The target is a DUF2293 domain-containing protein from Pleosporales.

Target sequence: MASQEIIASARSPIPKGYSFLPKGDRYKTMHCRRSTLNAGKTVYVVQEKKKTLGIRVPKEILCEVKSLAKKTAKSRQQATDRREDAFIREASAEIDKLFPRIPDCEKSSVLIHGFAKNSRRVGRTRKITNTKKVMLAVTAHIRHKHTDYDKKLREGMERKKARSEIKPKVEQTMKMWGSKSRSEK

Starting minibinder sequence: SSESFEDKMEKEFKQKIEEIMRDFEENSKALGEEFREELRKKIRQEIQDLLDLHDHFMPGGLEEYYEQ

Predicted structure:
């Protein structure tokens, strides 16, 4: 179990049976490092003037990792695509639940701009519920598409004041798109 | 009463970030420096994720509050 990483100069000779993997590919670097250490062999971290240039690992391990990277590339992308599709479907269902009267074109715009174009950015935190994310997305959509909020900001109005002035229009629109039983006296 | 959903959400974002920082202070008291720095890095990422969500839907307003 003598796994270790050693700093090596870029000018030092490459050890017998080793190859150089340049810095820049996190997948290959991680797998090469792990596989080399797991095999009980040394990883050489190549540096020049305290800058890391890459690593030296056994040729066989680098070859295996390159093959694995190629074989798994499509599968890794497909899994990401499936996860994003599920997130969009969940957002769509939540919109239908909260805003059953939203016009189809408005819902599509909310999904595209609020969720699909930034699905990782919106999905990374779990400290805000999907219900609240949908409410945020619908509120933002109305604010930017159905009020003069952006114009007010361009003309120099403070954000809080601009939000206060367009608040009645946003609330009216959300009420119109929401459940009738929730909106009635 | 008259508090908008956006106003409620501004408060919730601030509260969540404050909770993260409070938990860091409590959890870091018994740690050595190497583990404390690791926890600090994780906490910065969690806060950044909340700031990113806020900026996506409600741009502006939080950066001056959580500068560190």
């Amino acid at each position: 179990m003598a796994s270790q990483e050693i700093i090596a100069s870029a000018r030092s000779p490459i050890p017998k049976g080793y190859s150089f993997l340049p810095k820049g590919d996190r997948y290959k670097t991680m797998h090469c490092r792990r596989s080399t250490l797991n095999a009980g062999k040394t990883v050489y971290v190549v540096q020049e003037k305290k800058k890391t240039l890459g690593i030296r690992v056994p040729k066989e391990i680098l070859c295996e990792v390159k093959s694995l990277a190629k074989k798994t590339a499509k599968s890794r992308q497909q899994a990401t695509d499936r996860r994003e599709d599920a997130f969009i479907r969940e957002a769509s269902a939540e919109i239908d639940k909260l805003f059953p009267r939203i016009p189809d074109c408005e819902k599509s715009s909310v999904l595209i701009h609020g969720f699909a174009k930034n699905s990782r950015r919106v999905g990374r935190t779990r400290k805000i519920t999907n219900t609240k994310k949908v409410m945020l997305a619908v509120t933002a959509h109305i604010r930017h598409k159905h009020t003069d909020y952006d114009k007010k900001l361009r003309e120099g109005m403070e954000r809080k004041k601009a939000r206060s002035e367009i608040k009645p229009k946003v609330e009216q629109t959300m009420k119109m798109w929401g459940s009738k039983s929730r909106s009635e006296k | 009463s008259s508090e908008s959903f956006e106003d409620k959400m501004e408060k919730e974002f601030k509260q969540k970030i404050e909770e993260i920082m409070r938990d860091f202070e409590e959890n870091s008291k018994a740690l050595g420096e190497e583990f404390r720095e690791e926890l600090r890095k994780k906490i910065r990422q969690e806060i950044q994720d909340l700031l990113d969500l806020h900026d996506h839907f409600m741009p502006g307003g939080l950066e001056e509050y959580y500068e560190q």

All structures and outcomes described here are computed predictions, not verified by measurement.

## Mutant 1: F35E

Problem: F35, in the binder's second helix, makes no lasting contact with the target. What happens when it becomes glutamate?

Solution: Predicted affinity increases, and F35E is carried forward. E35 has no stable target partner either, so the contacts do not explain the gain. Added negative charge may suit a site rich in lysine and arginine.

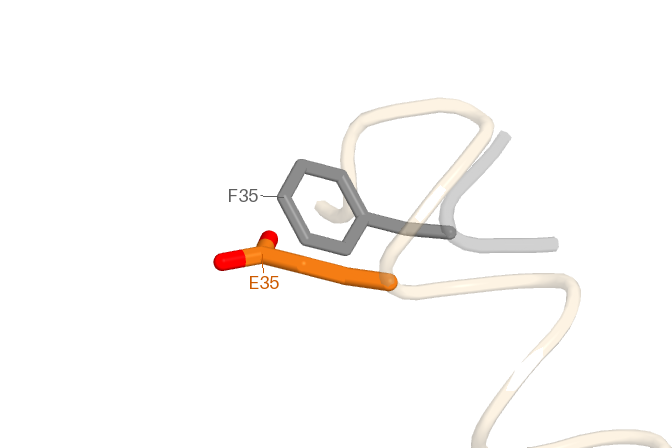
F35E, with the old side chain gray and the new one orange; target residues, blue in close-ups, are too distant to appear. Dashes in these pictures mark polar contacts in a single prediction; some don't hold up in repeat predictions, and the text doesn't count them.

## Mutant 2: F5I

Problem: F5, in the binder's first helix, rests against the target's M135 and L136. Can isoleucine do the same job?

Solution: The mutant is predicted to bind far worse and is discarded. I5 keeps target M135 but loses L136, and contacts shift elsewhere, with binder M58 also leaving L136. A shorter, branched side chain probably cannot cover this hydrophobic patch as the ring does.

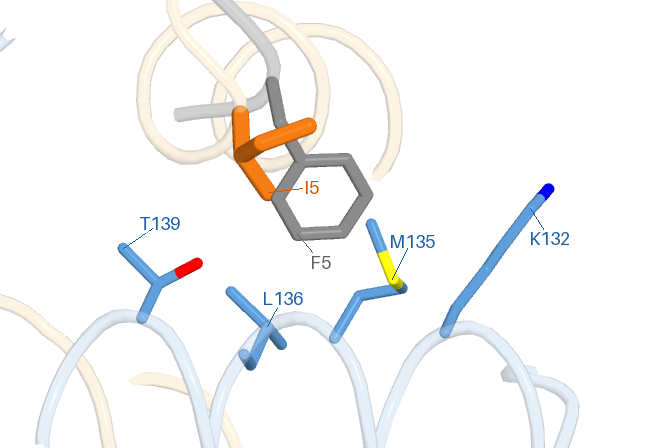
F5I beside target K132, M135, L136 and T139.

## Mutant 3: I43S

Problem: The binder's I43, in the second helix, has no regular partner on the target. Does a small, polar serine make a difference?

Solution: Predicted affinity is about the same, and I43 stays. S43 does not engage the target either. Elsewhere, binder P59 meets target R143 and R163, while binder D52 and M58 lose target R121 and L136, respectively. These shifts may be minor or may offset each other.

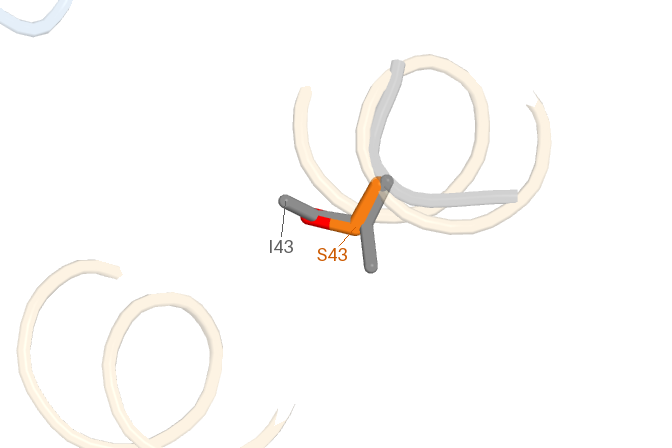
I43S, with the old binder laid onto the new pose and no target residue nearby.

## Mutant 4: Q15R

Problem: Q15, in the binder's first helix, has no persistent target contact. What does a positively charged arginine do here?

Solution: Predicted binding hardly changes, and the edit is not kept. R15 finds no partner, which probably explains why the charge is tolerated.

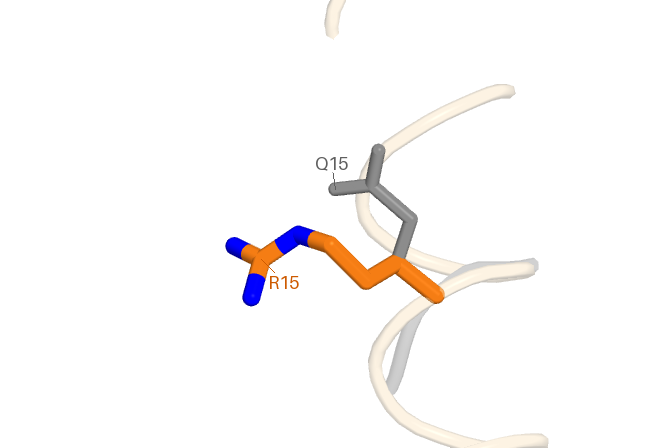
Q15R, with no target residue close enough to draw.

## Mutant 5: K16Y/E46T

Problem: The binder's K16, in the first helix, grazes target K127 and I128, while its E46, in the second, brushes K127. How do tyrosine and threonine fare in their places?

Solution: Together they are predicted to weaken binding greatly, and both are dropped. The binder cannot be placed reliably, so its new contacts are unknown. A bulky ring or the loss of an acid near target K127 could be responsible, but the edits cannot be separated.

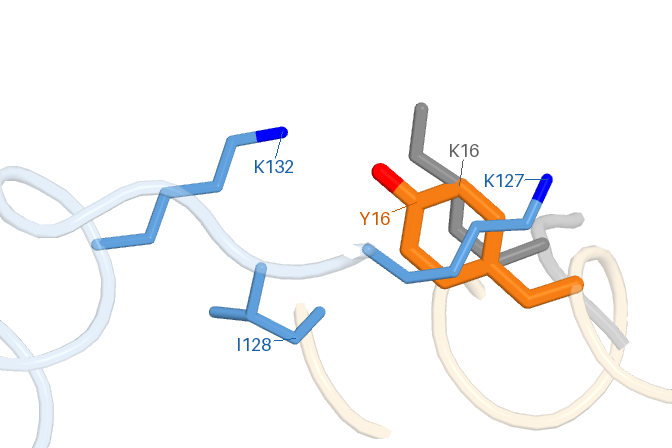
K16Y near target K127, I128 and K132.

## Mutant 6: D52W/F57V

Problem: In the binder's second helix, D52 forms a salt bridge with target R124 and a backbone hydrogen bond to R121. Binder F57 nestles among target G114, V122, L136 and A137, its backbone bonding to R143. What follows from tryptophan at 52 and valine at 57?

Solution: Predicted affinity decreases sharply, so neither edit is retained. No dependable bound arrangement emerges. Tryptophan cannot form the salt bridge and valine probably underfills the pocket; either or both may matter.

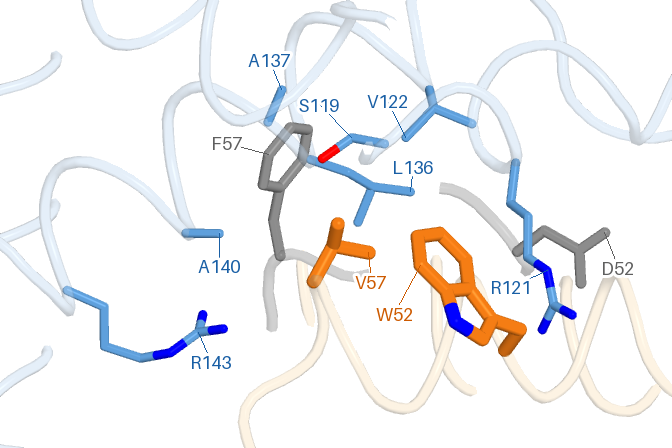
D52W/F57V with target R121, V122, L136, A137 and R143.

## Mutant 7: K8S

Problem: The binder's K8 sits in the first helix without consistently touching the target. Does shortening it to serine matter?

Solution: The mutant is predicted to bind about as well as the best design so far, which keeps K8. S8 also lacks a partner. Simply making the binder more negative appears not to be enough.

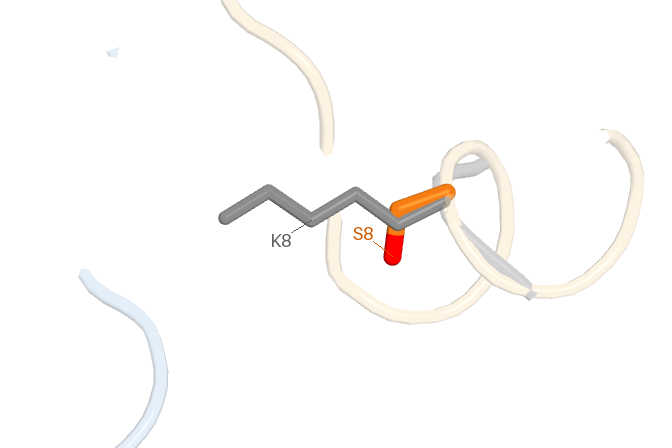
K8S, with the old binder overlaid on the new pose and no target residue in range.

## Mutant 8: S2D

Problem: S2, in the binder's opening loop, hydrogen-bonds through its backbone to target K167. What does aspartate change?

Solution: Predicted affinity holds roughly level, and S2 remains. D2 makes the same bond, plausibly because a backbone contact depends little on the side chain. The salt bridge from binder E10 to target R163 disappears at no evident cost.

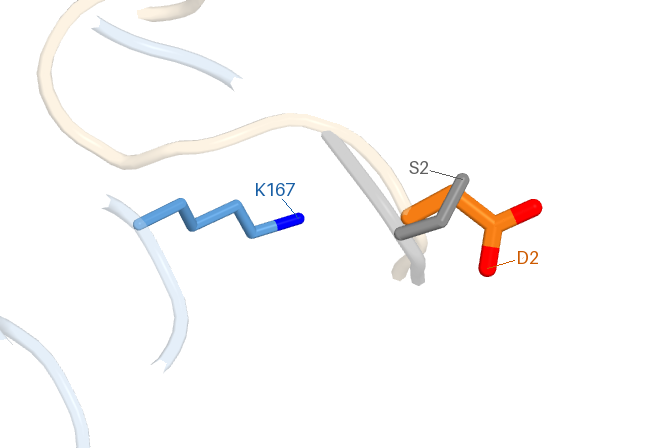
S2D beside target K167, with the old binder laid onto the new pose.

## Mutant 9: S4D

Problem: In the same binder loop, S4 lies against target K167. How does aspartate fare at this position?

Solution: It is predicted to impair binding and is set aside. D4 gains a salt bridge with target K167, but also sits close to the target's E171. Repulsion between the acids may outweigh the new attraction, a reason to check every neighbor of an added charge.

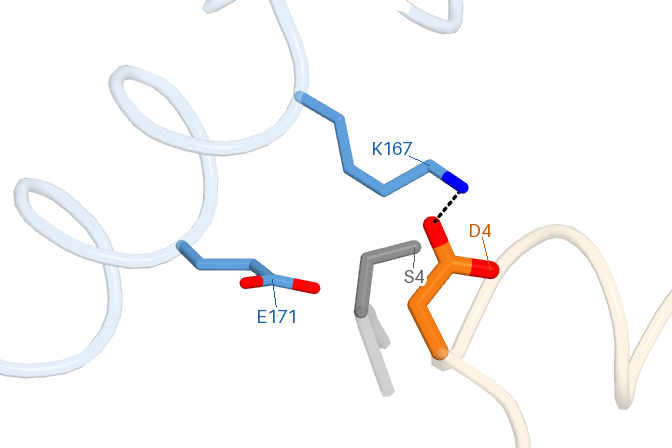
S4D with target K167 and E171.

## Mutant 10: F57M

Problem: Binder F57 occupies the pocket formed by target G114, V122, L136 and A137. Can flexible, hydrophobic methionine stand in?

Solution: Predicted affinity decreases, so F57 stays. M57 reaches the same pocket residues, but the backbone hydrogen bond to target R143 is lost. Among other shifts, binder Y66 meets target H113 and H141. The rigid ring probably fills the pocket and positions the helix end better.

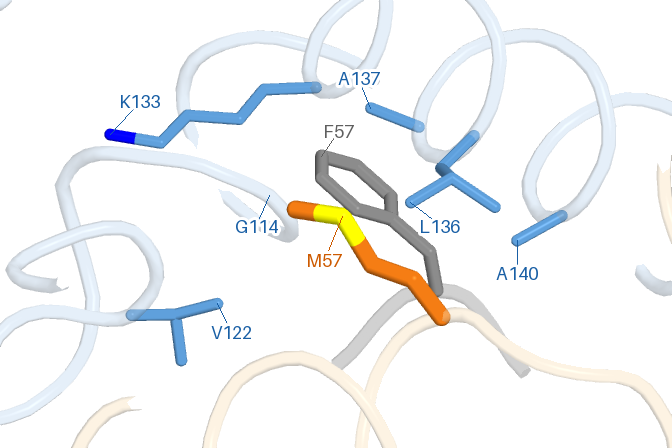
F57M among target G114, V122, L136 and A137, with the old binder overlaid on the new pose.

## Mutant 11: S4A/L53G

Problem: Binder S4 touches target K167, and binder L53, in the second helix, sits among target V122, T125, I128 and K133. What is the effect of alanine and glycine, respectively?

Solution: This pair is predicted to bind much worse and is not adopted. The modelled complex is too uncertain to read. L53G is the likelier cause, since glycine removes a hydrophobic side chain and tends to destabilize helices, though S4A may contribute.

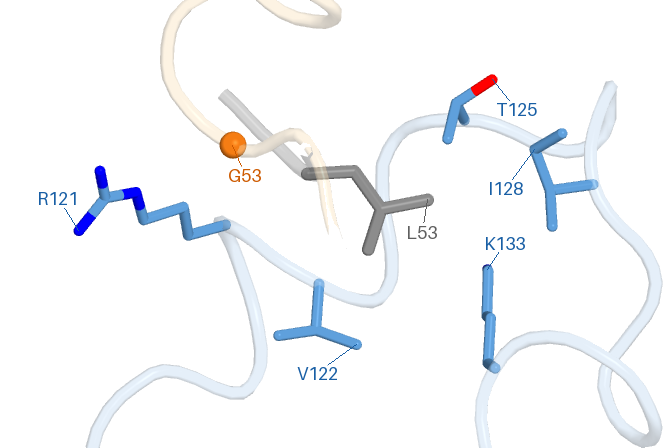
L53G near target V122, T125, I128 and K133, with the mutant laid onto the earlier pose.

## Mutant 12: F57I/E64Y

Problem: Binder F57 lies in the pocket by target V122 and L136, while E64, in the binder's third helix, only skims target R159. What if they become isoleucine and tyrosine?

Solution: The edits are predicted to impair binding severely and are left behind. There is no trustworthy pose to inspect. A poor pocket fit would agree with the valine and methionine mutants at 57, but the share of E64Y is unknown.

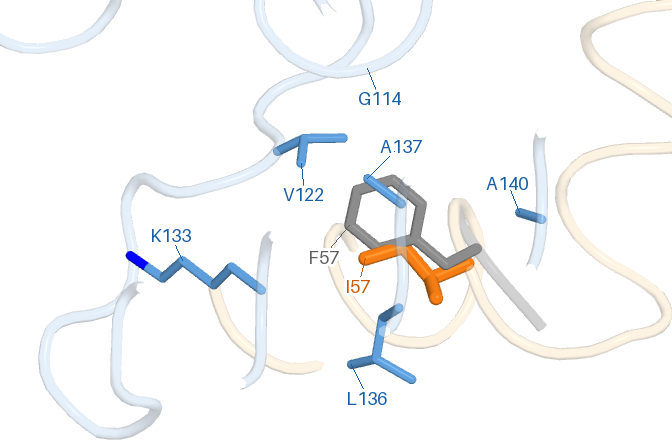
F57I with target G114, V122, L136 and A137.

## Mutant 13: S4E/E12Q

Problem: Binder S4 contacts target K167. E12, in the binder's first helix, leans on target I128 and K132 and forms a salt bridge with the latter. What comes of adding an acid at 4 while neutralizing 12?

Solution: Predicted affinity decreases steeply, and the best design so far stands. The binder's placement is unresolved. Losing the salt bridge may hurt, as may repulsion from target E171, as suspected for S4D.

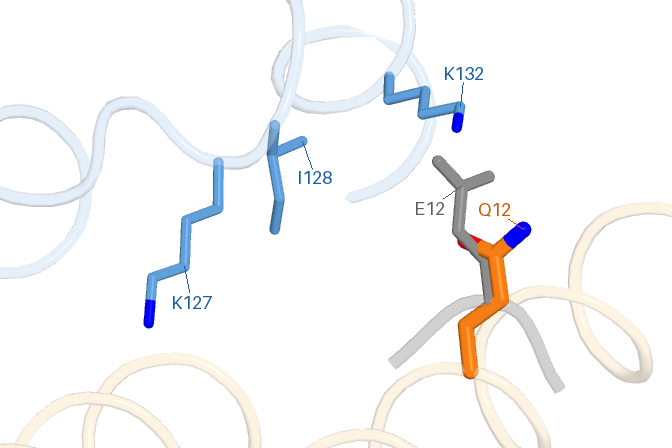
E12Q beside target K127, I128 and K132.

## Mutant 14: E6Y

Problem: E6, in the binder's first helix, touches target T139 and pairs with the charge of R143. How does tyrosine compare?

Solution: This single edit is predicted to weaken binding greatly, so E6 is retained. No reliable contacts can be assigned. The lost salt bridge is a likely cause, although the ring may also crowd the site.

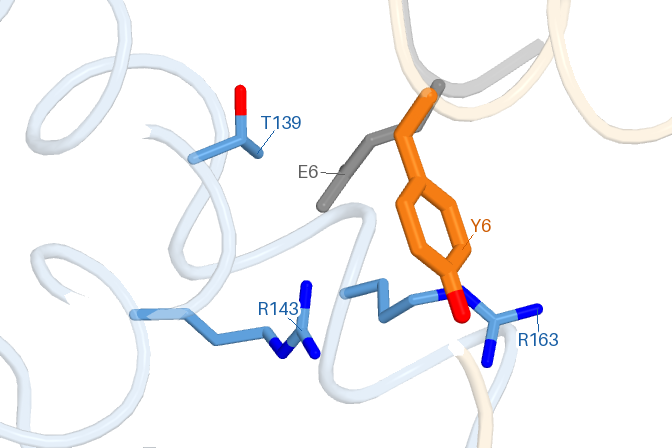
E6Y with target T139, R143 and R163.

## Mutant 15: I20T/M21R

Problem: In the binder's first helix, I20 rests on target K127 and M21 has no settled target contact. What happens when they become threonine and arginine?

Solution: The pair is predicted to strengthen binding greatly, and both edits are carried forward. T20 still touches target K127, while R21 has no steady partner. Binder E46 now lies against K127 and forms a salt bridge with it, and the backbone of binder M58 hydrogen-bonds to target R163. The benefit may come indirectly from a subtle reseating of the binder, and neither edit can be credited alone.

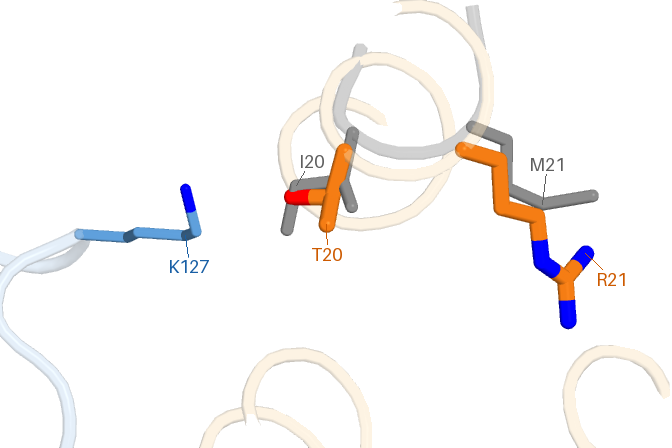
I20T/M21R near target K127.

## Mutant 16: Y66R

Problem: In the best design so far, Y66 in the third helix makes no sustained target contact. Does arginine alter the picture?

Solution: Predicted affinity is essentially unchanged, and the edit is not taken up. R66 also stays unengaged, suggesting that this position contributes little.

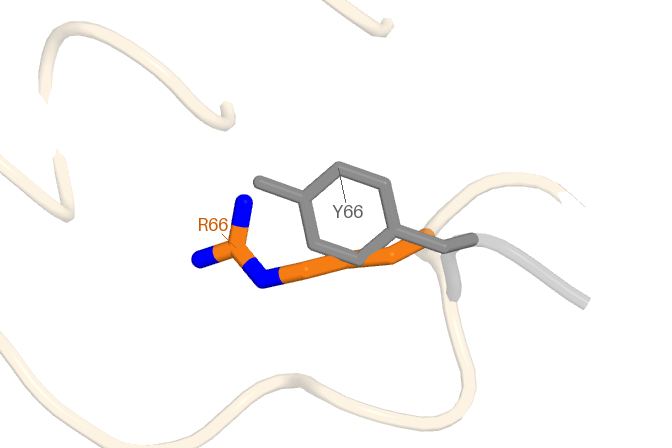
Y66R, with no target residue near enough to show.

## What the target wants

The best design overall carries F35E/I20T/M21R and is predicted to bind far better than the starting design.

Final sequence: SSESFEDKMEKEFKQKIEETRRDFEENSKALGEEEREELRKKIRQEIQDLLDLHDHFMPGGLEEYYEQ

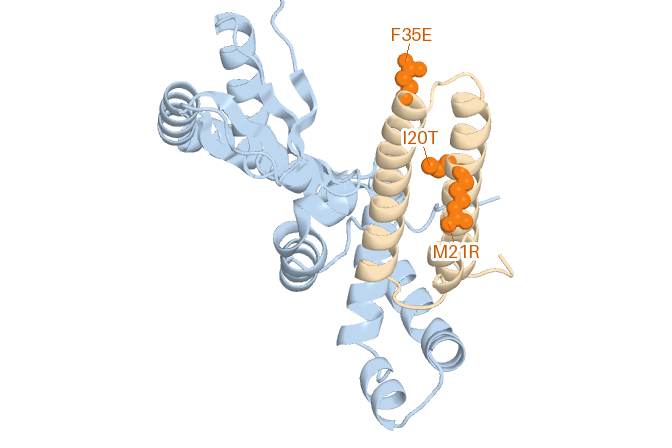
The final complex, with the target pale blue, the binder pale orange and the changed side chains as orange spheres.

The predictions favor a hydrophobic center on the binder. Phenylalanine is preferred at 5, against target M135 and L136, and at 57, in the pocket by target V122 and A137. Binder L53 probably needs its bulk too. The binder's M9, F13, L50 and H56 extend this surface, though they are untested.

Around that center, the predictions favor acids facing the target's basic residues. The clearest case is binder E6 with target R143. In the final model, binder E12 also pairs with target K132, binder E46 with target K127, and binder D49 and D52 with target R124. At or beyond the rim, the favored binder residues are E35 and the T20/R21 combination.

The predictions argue against trading either key phenylalanine for a smaller hydrophobic residue, replacing E6 with a bulky neutral one, or placing an acid at binder position 4, close to target E171.